Scientist: What is the starting design, and how does it sit?

Colleague: It is a nanobody against an Activator of Hsp90 ATPase homologue 1/2-like C-terminal domain-containing protein from Hymenobacteraceae. All structures and binding effects here are computed estimates that experiments would have to confirm.

Scientist: These are the sequences, each numbered sequentially rather than by an antibody scheme.

Target: MASYQDFVISQEINAPVEKVWHAWTQAENLKQWWSPAGFDLQVKEFNPTPNGTFLYGMSAEGMPTMWGKCTYQKVEAPNRLEYIDAFTDEEGNLQAAPFSEAWPVEMYNVVTLQEQNGKTLLTLTGKPINATPQEEQTYFEGHAAMHQSYSGIFNQLEEFLK

Starting nanobody: QVQLVESGGGLVQPRGSLRLSCAASGFTISGYRMSWYRQAPGKEREMVSTIRPRGGSTNYSDSVKGRFTISRDNAKNTVYLHMNSLKPEDTAVYYCNAFWPYFYPWGQGTQVTVSS

Backbone model:
């Protein structure tokens, strides 16, 4: 029963929408900005089309690699991406999140890009899917930390696009 | 604002003891794995210990097993590292961390120096 608000973050990116779109939809660009600070992004598959997959690994000094997969639901250039982001093993099989047994395995994310005055308003919303009530609560309680993490990632996106 | 603040480091004699604290604000630690890492001069940052959510099982690197104990006090939103039988090799900056998906709040860390 989903009684919690969805996660939401919006951030203005000082770049035109077409550049922001390409940063989201090309693997060589994602490797430059898409992971949290201190993590390197490894890309094993990347097909940003409906039903396509993006299989990735995030690694940092002294930490095990965290694997995940995005399965794209909508890819509407240059304004909208919808995808299911999930924790996986290296082969893309679903697994529990490595940091919390109560964190949802699958999250439905929507990214929208709206250009205004040569800049792009980026909005990301997220919600758990196929999740237990405990997982829904844990995700909701994590909103502030997620907001801080995504803000840092989107600052990296803006820096990349300079 | 999510923050993790480490404290309790200092200069200590060999075979001495210290307790490090990691106070969390901006989120509730009980549902998350919490970890201690350390970085000695000229070395890569390495995992020291982890504790699973809600006071679950603990894991330790081989170099600290039997000497260090990680614990959590969920009511105080705080994680501890109890360090006993300290050796010069334990000299490092110690960091507390909550693993992804949070912003990786590597704090300033707390320096532990074990005199030789």
């Amino acid at each position: 029963m989903a009684s919690y608000q969805d996660f939401v973050i919006s951030q203005e990116i000082n770049a035109p929408v077409e550049k922001v779109w390409h940063a989201w939809t090309q693997a060589e660009n994602l490797k430059q900005w898409w992971s949290p600070a201190g993590f390197d992004l490894q890309v094993k598959e990347f097909n940003p089309t409906p039903n396509g997959t993006f299989l990735y690994g995030m690694s940092a000094e002294g930490m095990p690699t965290m694997w995940g997969k995005c399965t794209y639901q909508k890819v509407e250039a240059p304004n909208r991406l919808e995808y299911i982001d999930a924790f996986t093993d290296e082969e893309g099989n679903l697994q529990a999140a490595p940091f919390s047994e109560a964190w949802p395995v699958e999250m439905y994310n929507v990214v929208t890009l709206q250009e205004q005055n040569g800049k792009t308003l980026l909005t990301l919303t997220g919600k758990p899917i196929n999740a237990t009530p405990q997982e829904e609560q844990t995700y909701f309680e994590g909103h502030a930390a997620m907001h801080q993490s995504y803000s840092g990632i989107f600052n990296q996106l803006e820096e990349f696009l300079k | 604002q999510v923050q993790l603040v480490e404290s309790g480091g200092g200069l200590v004699q060999p075979r001495g003891s210290l307790r490090l604290s990691c106070a969390a604000s901006g989120f509730t630690i009980s549902g998350y794995r919490m970890s201690w890492y350390r970085q000695a001069p000229g070395k890569e940052r390495e995992m020291v210990s982890t504790i699973r959510p809600r006071g679950g099982s603990t894991n330790y690197s081989d170099s600290v097993k039997g000497r260090f104990t990680i614990s959590r006090d969920n009511a105080k939103n705080t994680v501890y590292l109890h360090m006993n039988s300290l050796k010069p090799e334990d000299t490092a900056v110690y960091y507390c961390n909550a693993f992804w998906p949070y912003f990786y709040p590597w704090g300033q860390g707390t320096q532990v120096t074990v005199s030789s």

Colleague: CDR1 lies along the target's P98–S100 loop, and R52 in CDR2 pairs with target E101. CDR3 reaches target F39, M63, F99 and the helix bearing Q148 and S149, while framework residues also cover M63.

Scientist: What do W100→E and Y102→L do in CDR3? The tryptophan grazes target F99, and the tyrosine brushes target W103, A145, M146 and S149.

Colleague: The modelled interaction gets weaker, with no reliable pose, so the starting design stays. A charge may suit this nonpolar surface poorly, but either substitution could be responsible.

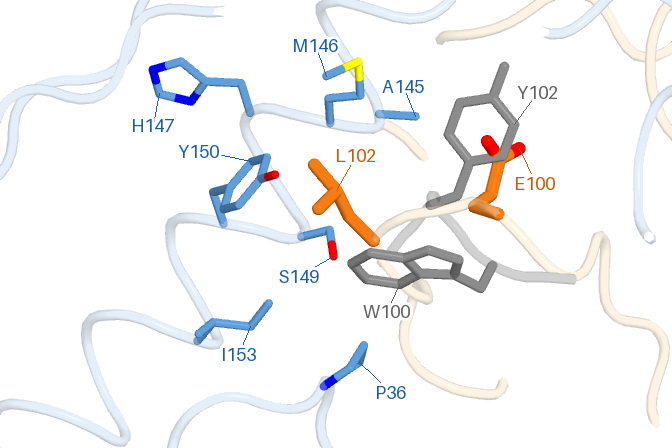
W100→E and Y102→L overlaid on the earlier pose near target A145, M146 and S149, with old side chains gray, new ones orange and target residues blue. These views use one predicted model apiece and draw its polar contacts as dashes; the text counts only contacts that most of the models share.

Scientist: And G31→K, R54→T and P101→F? G31 in CDR1 hydrogen-bonds through its backbone to target S100, and R54 in CDR2 skims target Q134. P101 rests on target F99, its backbone bonding to S149.

Colleague: A predicted gain makes this the running best. K31 keeps the backbone bond and adds a salt bridge to target E141, a hydrogen bond to T138 and packing on A102. F101 contacts target F99, T54 has no steady partner, and W100 settles against target F39, M63 and P64. The lysine's complementary charge plausibly contributes.

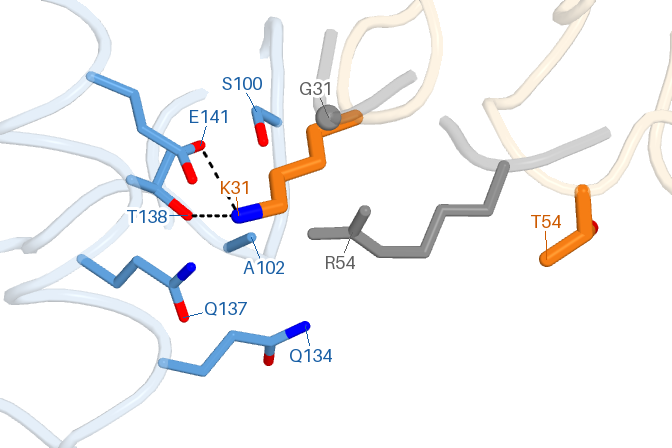
G31→K and R54→T near target S100, Q134, T138 and E141.

Scientist: What about S30→E and W100→G? S30 has no lasting contact, while W100 lies across the target's F39, M63–M66 and P98.

Colleague: The predicted effect is positive, and both carry forward. E30 has no partner either, and G100 only grazes the patch. The contacts don't explain this, though glycine might ease the loop's turn.

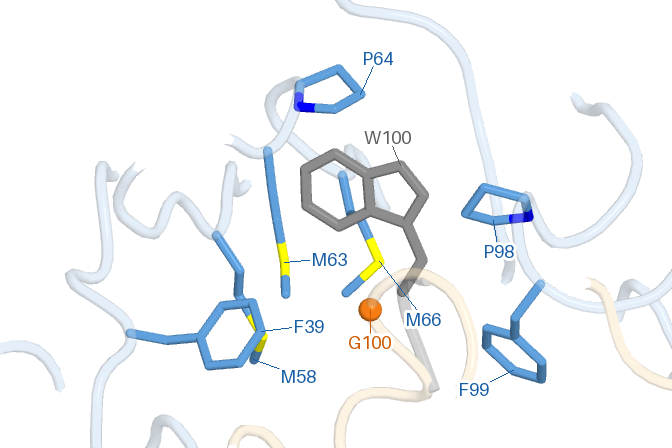
W100→G beside target F39, M63, M66 and F99.

Scientist: Suppose we pair M34→I with Y102→L? M34 makes no steady contact, and Y102 brushes target F99, M107 and S149.

Colleague: The pair is expected to enhance affinity and joins the running best. I34 stays off the target, L102's backbone bonds to target S149, and binder P105 gains target G38. This hints that glutamate was the earlier problem, although the background has changed.

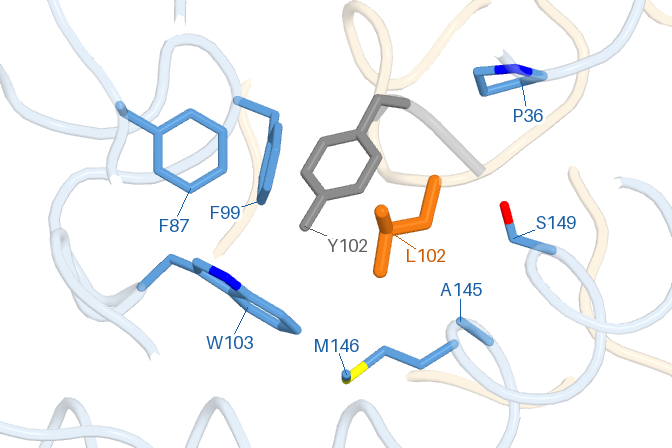
Y102→L near target F99, W103 and S149.

Scientist: How do Y32→R, F99→L and G100→S fare? Y32 packs on target F99 and S100, binder F99 on target M63, P64 and P98, and G100 skims target M66 and F99.

Colleague: They bring a large predicted loss and no dependable pose, so we drop them. Losing the tyrosine's ring could matter, but the causes can't be separated.

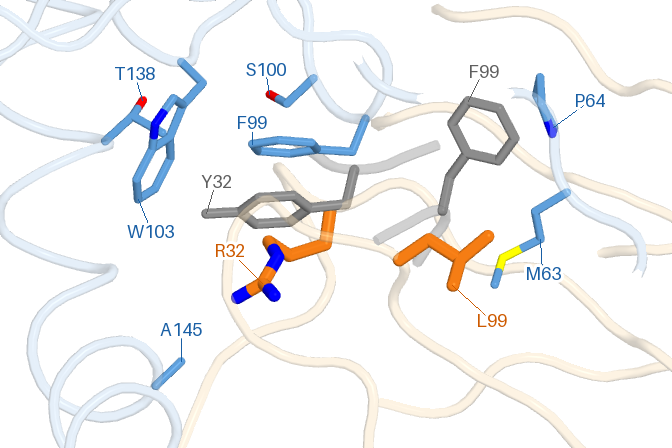
Y32→R and F99→L among target M63, P64, F99 and S100.

Scientist: And Y32→F with G100→D, starting from those same contacts?

Colleague: That is predicted to be strongly deleterious, again without a trustworthy pose, and is discarded. Phenylalanine keeps the ring, so the missing hydroxyl or an acid beside nonpolar residues may be responsible.

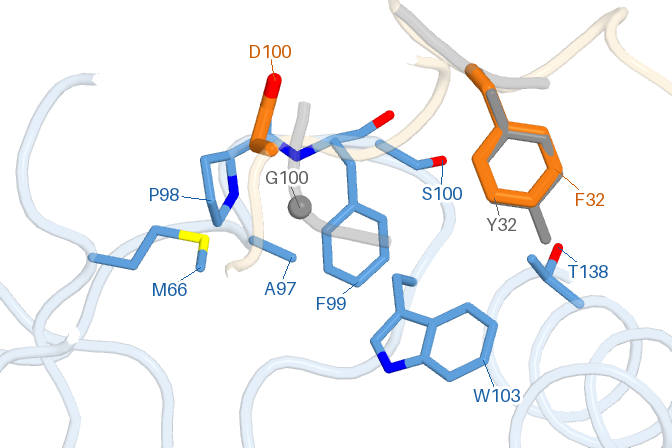
Y32→F and G100→D overlaid on the earlier pose near target M66, F99 and S100.

Scientist: What about F99→L with F103→L? Binder F99 covers target M63, P64 and P98, while F103 grazes target P36, F39 and S149.

Colleague: This is predicted to be neutral, leaving the running best unchanged. L99 keeps the same partners, and L103 brushes target F39. Neither ring seems essential.

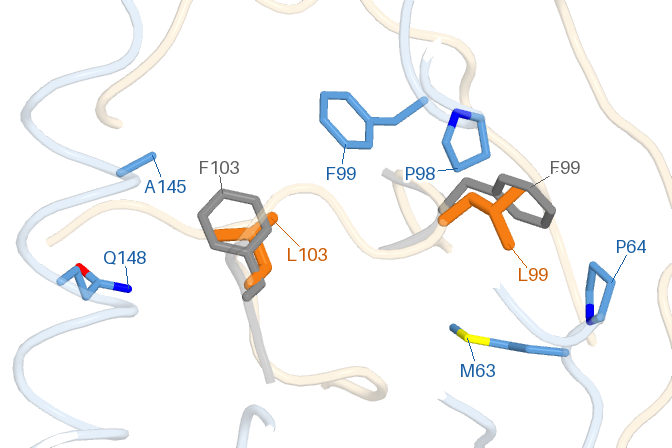
F99→L and F103→L near target M63, P64, P98 and Q148.

Scientist: Then R33→S, F103→R and P105→V? R33 packs on target F99 and bonds with it backbone to backbone. F103 has those light contacts, and P105 sits against target G38, F39, A60 and M63.

Colleague: The modelled interaction gets much weaker, so none stays. S33 preserves its contacts, but R103 and V105 have no steady ones. Losing the proline's packing is a plausible cause.

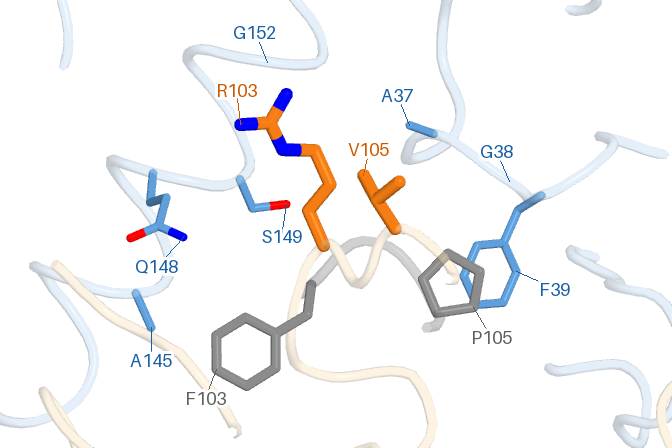
F103→R and P105→V near target G38, F39, Q148 and S149.

Scientist: How about Y32→W and Y104→V? Y32 rests on target F99 and S100, and Y104 skims target A37 and F39.

Colleague: They are expected to reduce affinity sharply and are set aside. W32 additionally reaches target W103 and T138, but V104 disengages and P105 loses target G38 and F39. Extra CDR1 packing may not compensate for loosening CDR3.

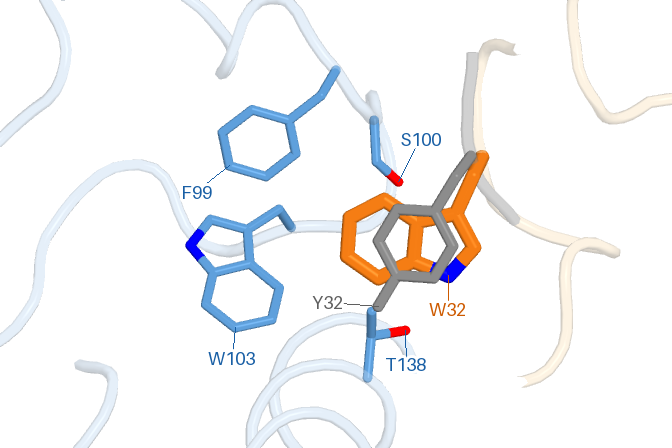
Y32→W beside target F99, S100, W103 and T138.

Scientist: What of L102→T and P105→S? L102 has its backbone bond to target S149, and P105 its seat around target F39.

Colleague: The predicted effect is negative, so the running best holds. T102 only brushes target A145 and S149, and S105 grazes target A37. Small polar groups apparently fail to hold the loop in place.

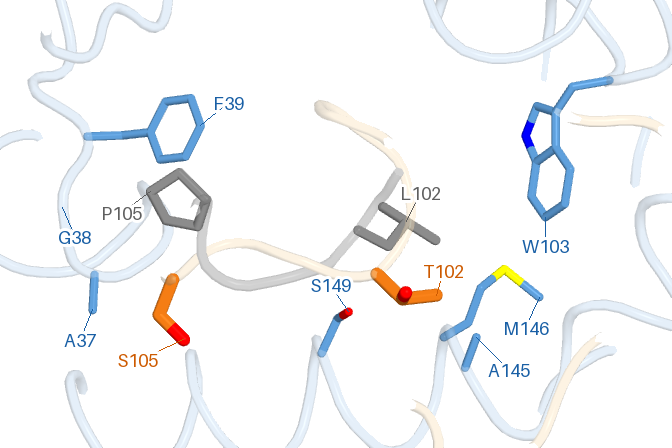
L102→T and P105→S near target A37, F39, A145 and S149.

Scientist: And L102→N with P105→N, replacing the same residues?

Colleague: We leave these behind as a predicted loss. Although K31 packs on target A102, N102 lacks the backbone bond and N105 has no stable contact. Proline's rigid, nonpolar ring may be hard to replace.

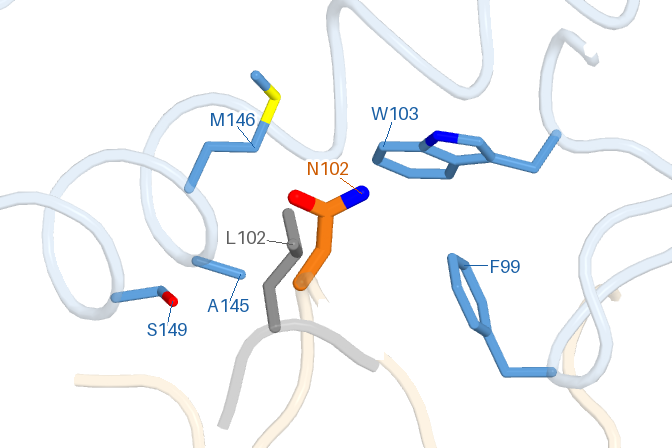
L102→N near target A145, M146 and S149.

Scientist: What happens with F99→M and F103→D? Binder F99 still covers target M63, P64 and P98, and F103 lightly meets target P36, F39 and S149.

Colleague: The modelled interaction gets stronger, giving a new running best. M99 packs on target F99, D103 hydrogen-bonds to target Q148, and Y104 gains target A37. Aspartate probably suits the glutamine's amide better than a loosely placed ring, though methionine may contribute too.

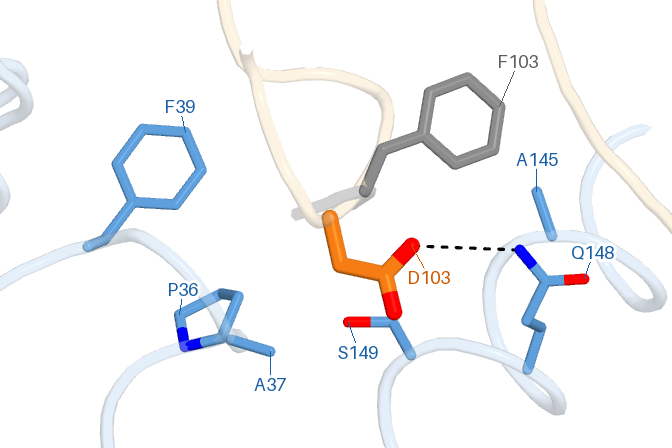
F103→D near target F39, Q148 and S149.

Scientist: And Y32→D with F101→M? Both rings contact target F99 and W103; Y32 also meets S100, and F101 meets A145.

Colleague: That mutant is expected to reduce affinity greatly, has no credible pose, and isn't kept. It likely dismantles an aromatic cluster while placing a charge beside it.

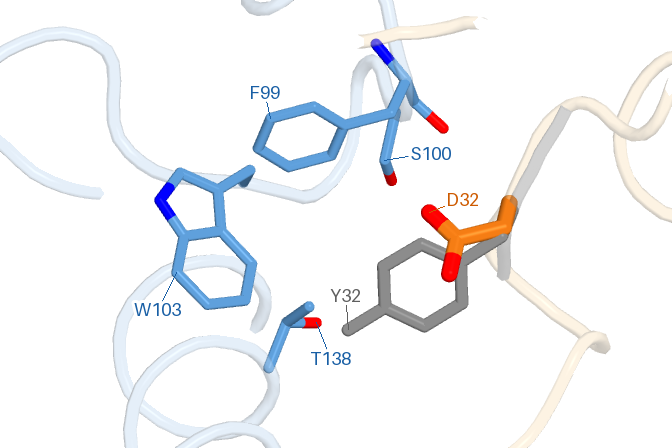
Y32→D overlaid on the earlier pose by target F99, S100 and W103.

Scientist: What about P53→G alone? This CDR2 proline has no steady target contact.

Colleague: It is predicted to be beneficial and enters the running best. Glycine has no partner either, but K31 packs on target A102. The effect is presumably indirect, perhaps through a freer backbone.

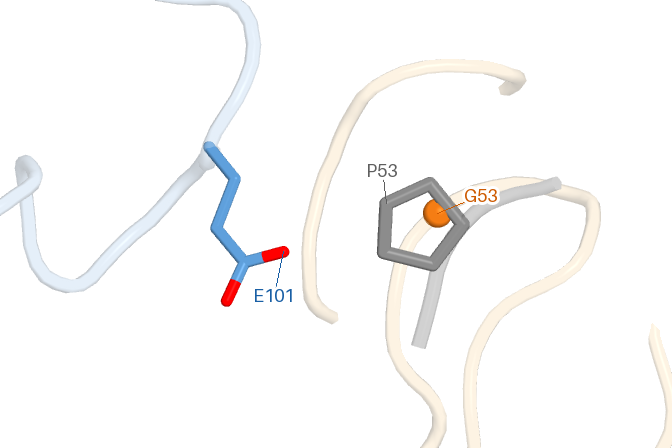
P53→G near target E101.

Scientist: And K31→S with D103→Y? K31 engages target S100, A102, T138 and E141, while D103 bonds to target Q148 and packs on S149.

Colleague: The predicted loss is large, so both are rejected. The new residues make only glancing contacts and the pose shifts, deepening CDR3 packing but pulling Y32 off target F99 and S100. The lost polar contacts probably help position the nanobody.

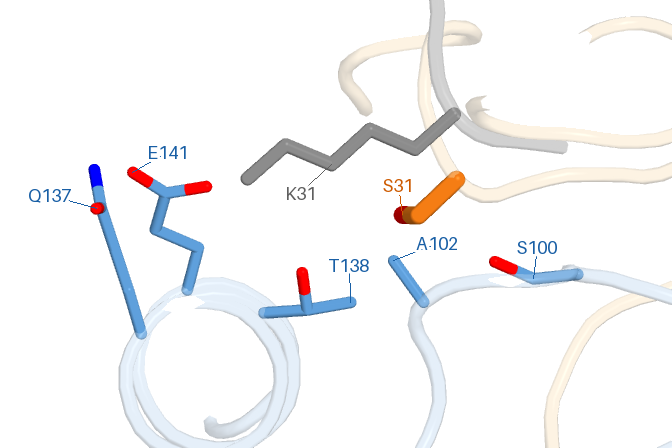
K31→S near target S100, T138 and E141.

Scientist: How do R52→N and P105→W behave? R52 forms a salt bridge with target E101, and P105 packs on target G38, F39 and A60.

Colleague: The modelled interaction gets weaker, and the running best stands. N52 trades the salt bridge for packing on target F99, W105 finds no hold, and the pose shifts, with binder V2 leaving the target helix. Added CDR2 contacts apparently can't offset this.

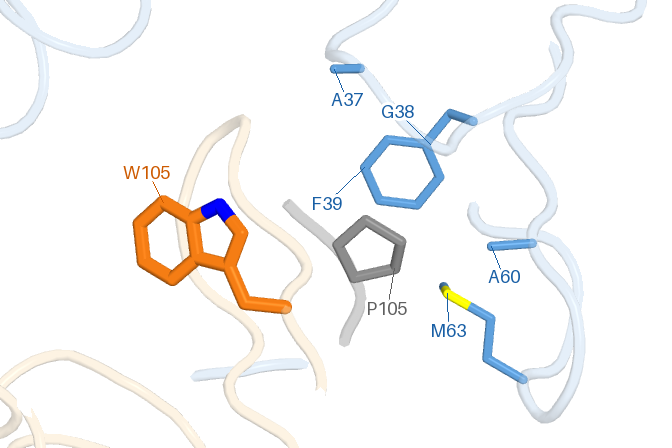
P105→W near target G38, F39 and A60.

Scientist: And G100→K with P105→G? G100 skims target F39, M66 and F99, and P105 sits as before.

Colleague: The predicted effect is strongly negative, so neither is retained. K100 packs on target A145 and its neighbours gain contacts, but G105 detaches and V2 loses the helix. CDR3 probably rearranges at the expense of those supports.

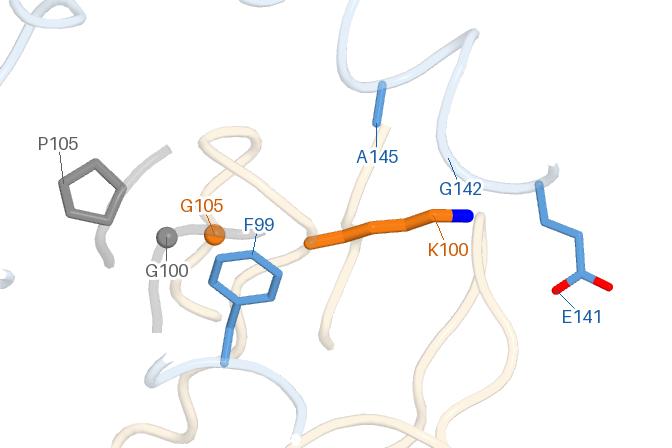
G100→K and P105→G near target F99, E141 and A145, with the old binder overlaid on the new pose.

Scientist: Which design is best overall?

Colleague: The mutant that adds P53→G, with a confident modelled interface and a large predicted gain over the start. It also carries S30→E, G31→K, M34→I, R54→T, F99→M, W100→G, P101→F, Y102→L and F103→D.

Final nanobody: QVQLVESGGGLVQPRGSLRLSCAASGFTIEKYRISWYRQAPGKEREMVSTIRGTGGSTNYSDSVKGRFTISRDNAKNTVYLHMNSLKPEDTAVYYCNAMGFLDYPWGQGTQVTVSS

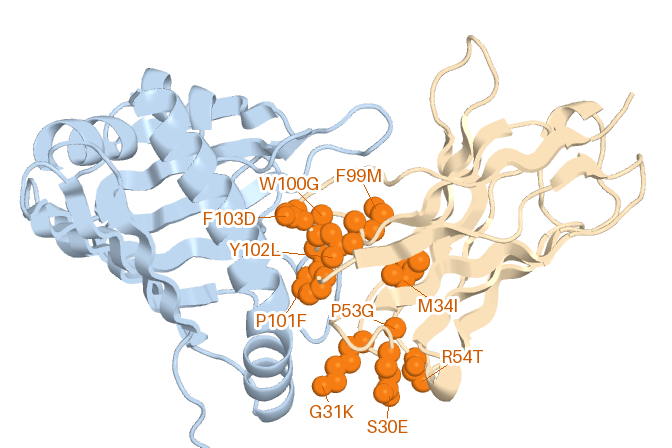
The final complex, with the target pale blue, the binder pale orange and side chains that differ from the start as orange spheres.

Scientist: So what does this target want?

Colleague: The predictions favor aromatic Y32 and F101 against target F99 and W103, with M99 and R33 also on target F99. Around that core, they favor positive K31, R52 and R45 facing target E141, E101 and E61, and a hydrogen-bond acceptor, D103, at target Q148. Binder V2 rests on the helix, P105 on target G38 and F39, and W106 on target M63.

They also favor glycines at binder positions 53 and 100 and leucine at 102. They argue against charge at 100, losing the salt bridges, or replacing Y32 or P105, though those warnings all come from combined substitutions. New contacts appear to be worth little when they cost the established ones.